Side-chain changes in a minibinder against a HicA family toxin

The target, a type II toxin-antitoxin system HicA family toxin or possibly one domain of it: MAVYPTSKFIAAIKRKGFVPDKTHHNMFWYYLDGKKTSVRTRTSHGEKEFNDGLMAERRKQTGLANKQQMLDLIECPLSAEDLQQILIESGRIREPEPKLKD

The starting 68-residue minibinder: GPIRLTKRQIDAMENAMFNALTAMEEAGLITTAQWVALFKRNSAILRAHRKPGDEDDDDDEEEEEALQ

Predicted complex (target, then binder):
């Protein structure tokens, strides 16, 4: 049974584009190009580790398709860019507009 | 009498509310703005009933409601 520390999950999602909610700091919103999206998840204060049930809930909330992607998010092989593509492919967010510069 | 909830009970209820409200949003029954309003309102109600001195392992610094 794989169990992960909540602190490790928090660190991972913050590196991949999630920002804590202003008034509910154990809820996190995925940001794209500095703008909040509808993708969101939460954590549990006081819980040291995720059990299998919480792991599945957080996976669905973050838009990940399977347990392996969730593990890759936490352990860092899944990049912020990888997460963005997964969310675009699933229809959870729109493809970002390319920036134009002079 | 006053209802008192542990941190674990509040967390479990917030997880359930998160999932239930998300299902309602996906079904088109509420908007995202309504989701946020309902979740934050219900979370605040639950947290206002937390047991005094309820300490599981580590008591994180919580955002405290400013008294008016």
């Amino acid at each position: 049974m794989a169990v992960y520390p909540t602190s490790k999950f928090i660190a991972a999602i913050k590196r991949k584009g999630f920002v804590p909610d202003k008034t509910h700091h154990n809820m996190f919103w995925y940001y794209l190009d500095g703008k909040k999206t509808s993708v969101r998840t939460r954590t549990s204060h006081g819980e040291k580790e995720f059990n299998d049930g919480l792991m599945a809930e957080r996976r669905k909330q973050t838009g990940l398709a399977n347990k392996q992607q969730m593990l890759d998010l936490i352990e860092c092989p899944l990049s912020a860019e990888d997460l963005q593509q997964i969310l675009i492919e699933s229809g959870r967010i729109r493809e970002p507009e390319p920036k134009l510069k002079d | 009498g006053p209802i008192r909830l542990t941190k674990r009970q509040i967390d479990a209820m917030e997880n359930a509310m998160f999932n239930a409200l998300t299902a309602m949003e996906e079904a088109g029954l509420i908007t995202t703005a309504q989701w946020v309003a309902l979740f934050k309102r219900n979370s605040a109600i639950l947290r206002a009933h937390r047991k005094p001195g309820d300490e599981d392992d580590d008591d994180d610094e919580e955002e405290e409601e400013a008294l008016q």

The site centers on target strands carrying Met27, Trp29, Arg40 and Arg42. Around them are loop residues such as Asp21, His24, Ser44 and His45, and the helical Glu57 and Gln61. The binder meets this surface with its first two helices. Every structure and binding effect described here is computed, and none is measured. Changes always name binder residues, and each candidate is built on and compared with the baseline, the best design so far.

The first candidate is Phe39Tyr, in helix 2, where the phenylalanine rests against target Met27. The calculation has no real preference, so the baseline stays. Tyrosine keeps that contact, reaches target His24 and hydrogen bonds to target Arg42, yet these additions bring no predicted benefit.

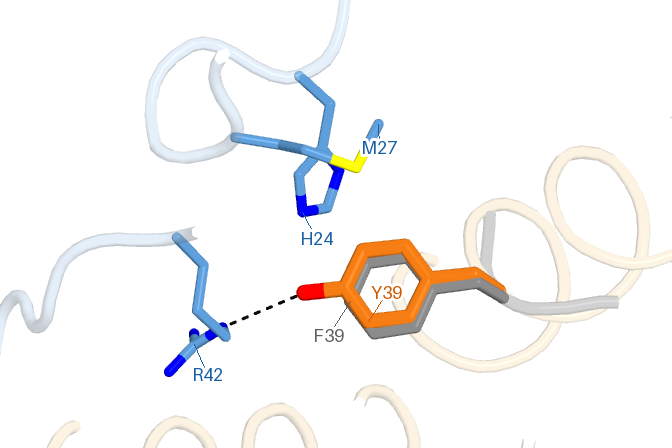
Phe39Tyr with target His24, Met27 and Arg42, showing the old side chain in gray, the new one in orange and target residues in blue. Each close-up shows one of several predicted models, with close polar atoms joined by dashes; a bond that most other predictions lack is treated as absent in the text.

Next comes Trp35Glu + Asp60Asn. Trp35, in helix 2, lies against target Met27 and Arg40, while the loop residue Asp60 has no lasting contact. The pair is disfavored by the calculation, and no reliable binding arrangement emerges. Replacing a large ring with a charge beside methionine is the likelier cause, though neither change is tested alone.

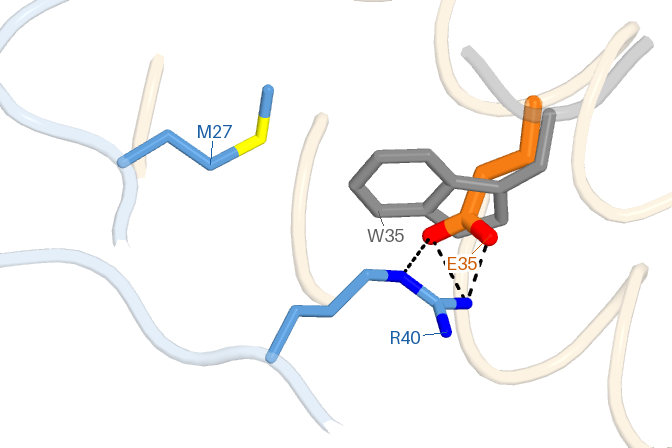
Trp35Glu with target Met27 and Arg40.

In Glu14Tyr + Glu63Lys, the helix 1 glutamate forms a salt bridge with target Arg42, and the loop glutamate only grazes target Thr23. The calculation disfavors this candidate and cannot place it with confidence. Losing the salt bridge may be responsible, but the two changes are confounded.

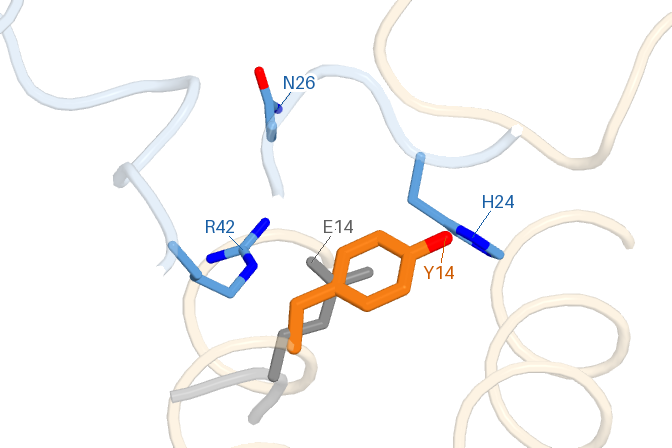
Glu14Tyr with target His24, Asn26 and Arg42.

Glu14Lys alone reverses the charge of that same partner of target Arg42. It is disfavored, and its placement is uncertain. Lysine would face a positive arginine, which suggests that the negative charge here matters.

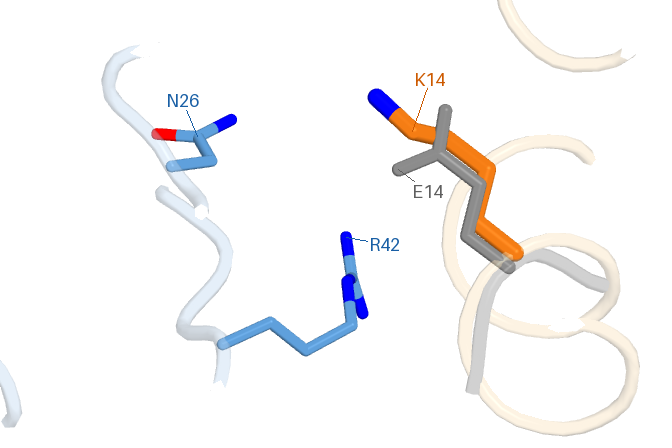
Glu14Lys with target Asn26 and Arg42.

Glu63Leu puts a hydrophobic side chain at the loop position that brushes target Thr23. The result is essentially a tie, and the change is left behind. Leucine settles against target Thr6 and His45, and binder Arg8 gains contact with target Gly46, but these peripheral contacts appear to add little.

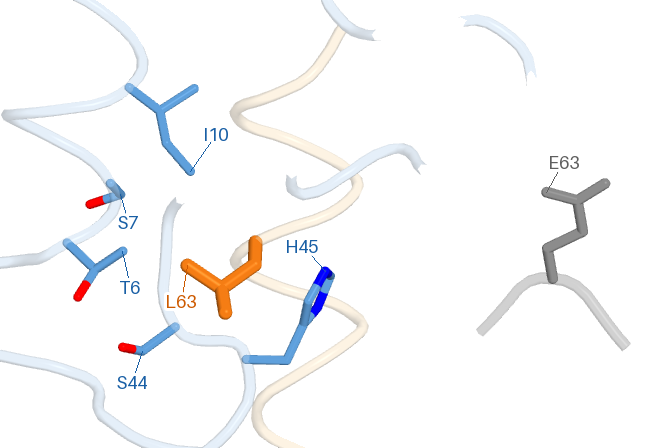
Glu63Leu, with the old binder laid onto the new pose, near target Thr6, Ser44 and His45.

Lys7Arg + Trp35Phe alters a helix 1 lysine with no regular partner and the tryptophan lying on target Met27 and Arg40. This candidate is favored by the calculation and becomes the baseline. Arg7 has no stable contact, whereas Phe35 keeps both of its neighbors and adds target Trp29. Binder Thr22 now hydrogen bonds to target Arg40, and binder Thr32 meets target Trp29. Around target His24, binder Phe39 gains contact while binder Lys40 loses its contact and binder Ser43 its hydrogen bond. The smaller ring may let the helices seat better, although the gain belongs to the pair.

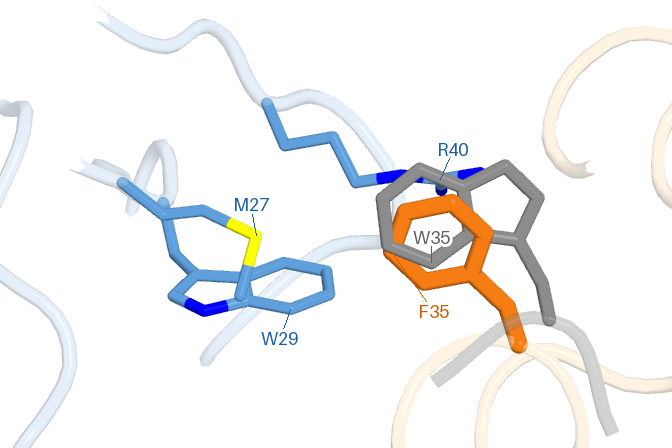
Trp35Phe with target Met27, Trp29 and Arg40.

Phe35Gln swaps the ring touching target Met27, Trp29 and Arg40 for a polar amide. The calculation disfavors it. Glutamine hydrogen bonds to target Arg40 but gives up the packing, and binder Phe39 and Thr22 lose their contacts with target Met27 and Arg40, respectively. Covering this patch seems worth more than the hydrogen bond.

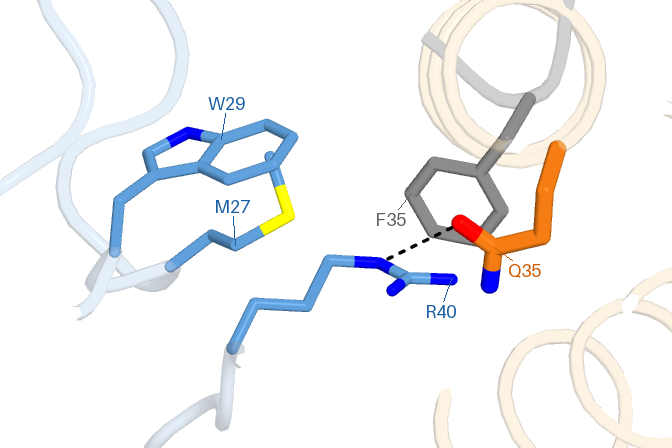
Phe35Gln with target Met27, Trp29 and Arg40.

Leu21Tyr enlarges a helix 1 residue that scarcely reaches target Arg40. It is neither favored nor disfavored, and the baseline holds. The tyrosine finds no consistent partner, so the position probably lies outside the working interface.

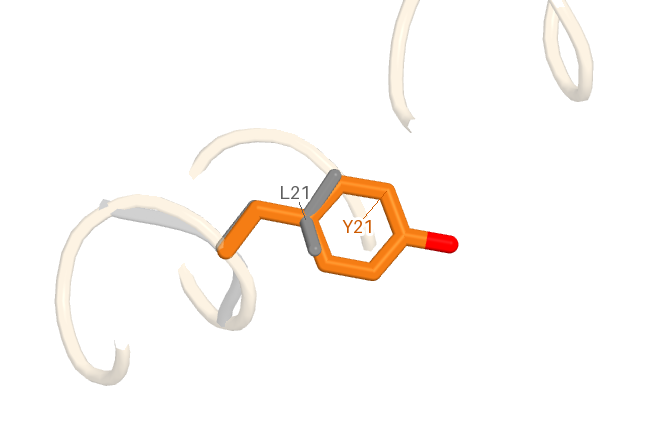
Leu21Tyr, with no target residue near enough to draw.

Thr32Val replaces a hydroxyl with a methyl group on a helix 2 residue that leans on target Trp29. The calculation favors the change, and it is carried forward. Valine keeps that contact and also touches target Ser38. A fully nonpolar side chain of similar shape plausibly suits the tryptophan ring better.

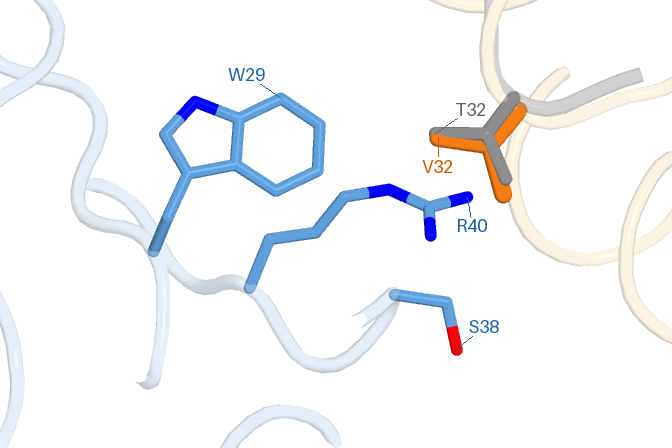
Thr32Val with target Trp29, Ser38 and Arg40.

Asp11Asn + Lys40Glu involves both helices. Binder Asp11 forms a salt bridge with target Arg42 and a hydrogen bond with target Ser44, while binder Lys40 pairs with target Asp21 and hydrogen bonds to target Thr23. The combination is strongly disfavored. Asn11 still touches target Ser44 and bonds to the backbone of target His45, and Glu40 rests on target His24, but both salt bridges are gone. That probably explains the drop, though each change's share is unknown.

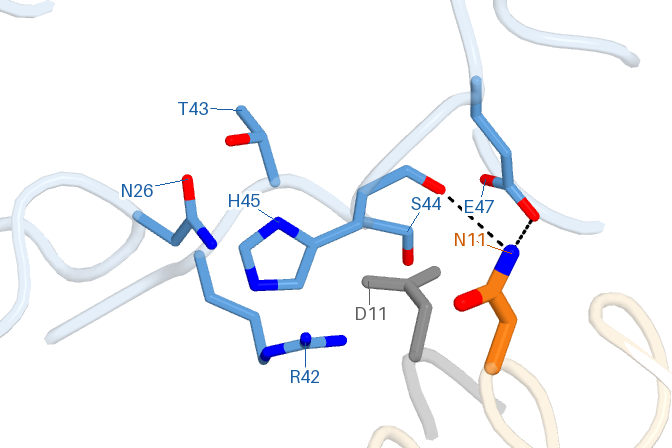
Asp11Asn with target Arg42, Ser44 and His45.

Glu14Thr + Phe35Asp changes the glutamate paired with target Arg42 and the ring on target Met27, Trp29 and Arg40. The calculation strongly disfavors it and yields no dependable complex. Either change could do harm, since other substitutions at each position have already been costly on their own.

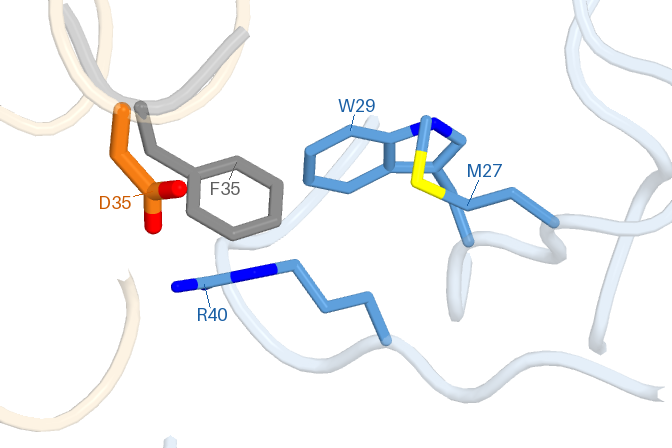
Phe35Asp, laid onto the earlier design's pose, with target Met27, Trp29 and Arg40.

Asp11Phe + Phe18His falls within helix 1. Asp11 engages target Arg42 and Ser44, and Phe18 nestles among target Met27, Arg40, Thr41, Arg42 and Gln61. This pair is heavily disfavored, with no trustworthy placement. It removes a charge pair and makes a central ring smaller and more polar, and either or both may be to blame.

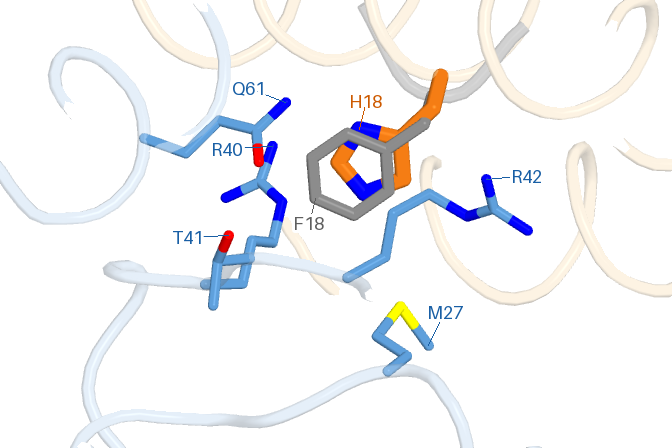
Phe18His, laid onto the earlier design's pose, with target Met27, Arg40, Thr41, Arg42 and Gln61.

In Arg47Ala + Glu61Tyr, the helix 2 arginine hydrogen bonds to target His24 and sits near the like-charged target Arg42, while the loop glutamate has no fixed partner. The calculation disfavors the pair. Neither new residue holds a contact. Any relief of repulsion may be outweighed by the lost hydrogen bond or by an effect of the loop change.

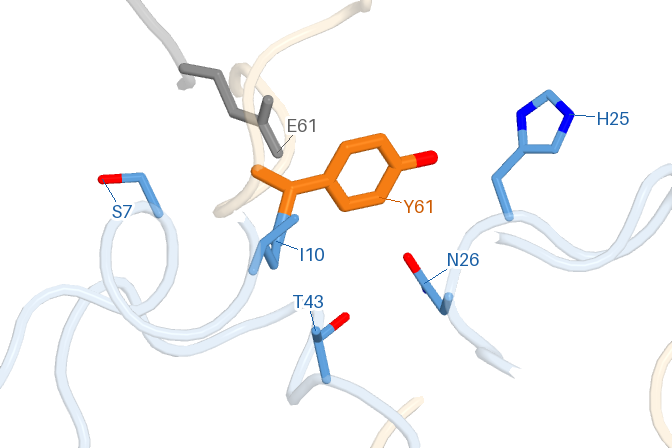
Glu61Tyr, with the old binder laid onto the new pose, near target Ser7, Ile10, His25, Asn26 and Thr43.

Ala16Arg adds a long, charged side chain at a helix 1 position with no persistent target contact. The calculation is indifferent, and the change is not kept. Arginine finds no partner either, presumably because it points away from the site.

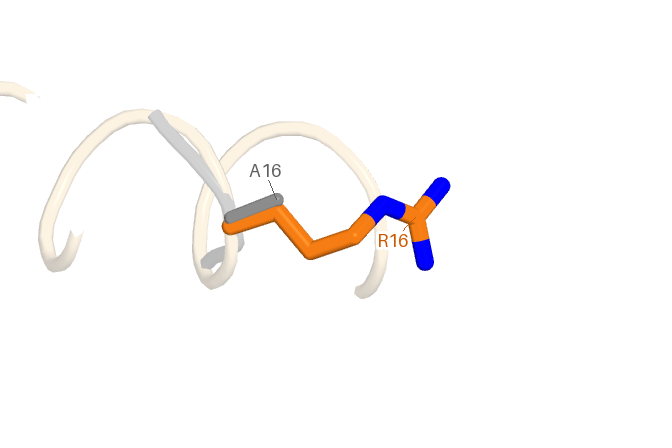
Ala16Arg, with no target residue within drawing distance.

Asn15His changes a helix 1 residue that hydrogen bonds to target Glu57 and Arg58. It is strongly favored by the calculation and joins the baseline. Histidine keeps only the bond to target Glu57. Elsewhere, binder Arg7 now touches and hydrogen bonds to target His45, the backbone of binder Asp11 bonds to target Arg42, and binder Arg47 no longer sits close to that arginine. The gain may come from a better seating of the whole binder, since the histidine's own contacts do not explain its size.

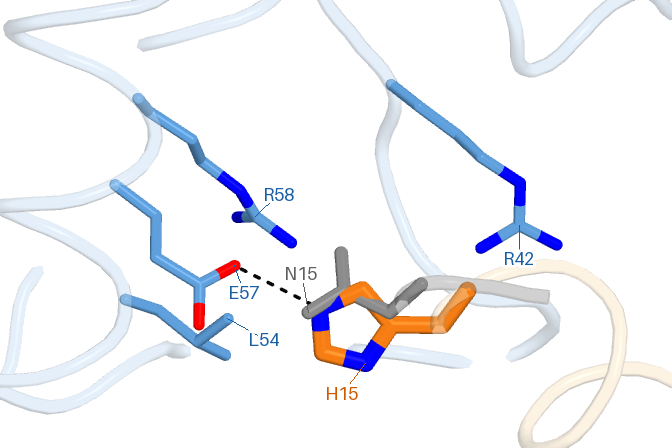
Asn15His with target Arg42, Leu54, Glu57 and Arg58.

Asp57Leu removes a charge from a binder loop residue that only skims target His45. The calculation disfavors it, so the aspartate stays. Leucine makes no lasting contact, and the backbone bond from binder Asp11 to target Arg42 disappears. The effect seems indirect, and the local contacts do not account for it.

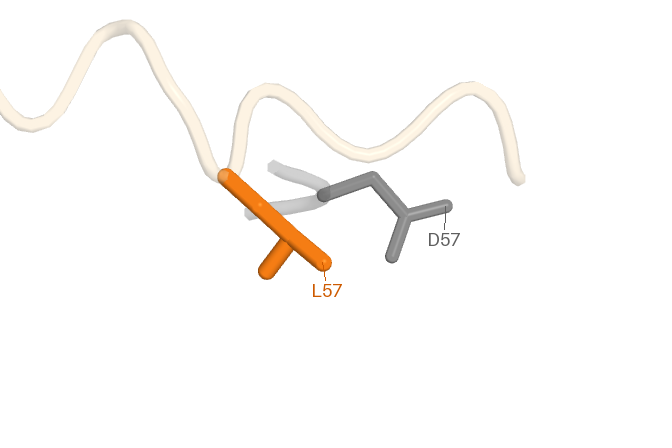
Asp57Leu, with no target residue close enough to show.

The best design overall carries Lys7Arg + Asn15His + Thr32Val + Trp35Phe. It is strongly favored over the start, and its interface is predicted with confidence.

Its sequence: GPIRLTRRQIDAMEHAMFNALTAMEEAGLITVAQFVALFKRNSAILRAHRKPGDEDDDDDEEEEEALQ

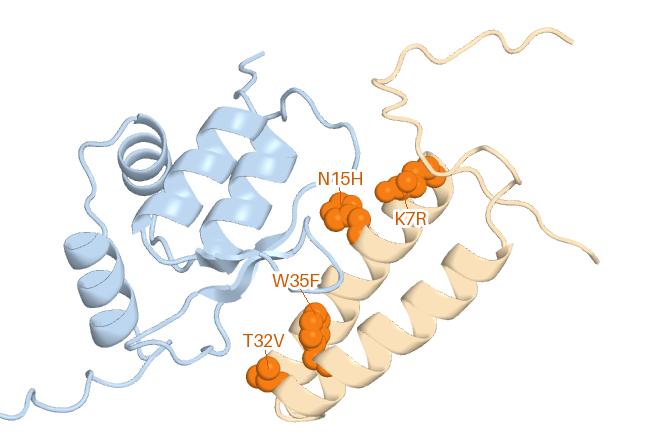
The whole final complex, with the target in pale blue, the binder in pale orange and side chains that differ from the start as orange spheres.

The predictions favor a binder that covers target Met27, Trp29 and the side chain of Arg40 with nonpolar groups. Binder Phe18, Val32, Phe35, Val36 and Phe39 do this job. Position 35 does best with an aromatic ring, and position 32 prefers valine to threonine. Tyrosine is tolerated at 39, while Phe18 is challenged only alongside another change.

Around this core, the predictions favor complementary charges: binder Asp11 and Glu14 at target Arg42, binder Glu25 at target Arg40, and binder Lys40 at target Asp21. Of these, only Glu14 is tested alone, and Glu25 is never varied. Histidine at binder position 15, facing target Glu57, gives the largest predicted gain. Binder Arg7, Asn19, Thr22 and Ser43 complete the rim with hydrogen bonds to target His45, Glu57 and Gln61, Arg40, and His24, respectively.

The calculations argue against polar or acidic side chains at binder position 35 and against removing the acids that face target Arg42. Larger side chains at 16 and 21, or new loop contacts at 63, bring no predicted gain, and even a loop residue with little contact, such as binder Asp57, can be costly to replace.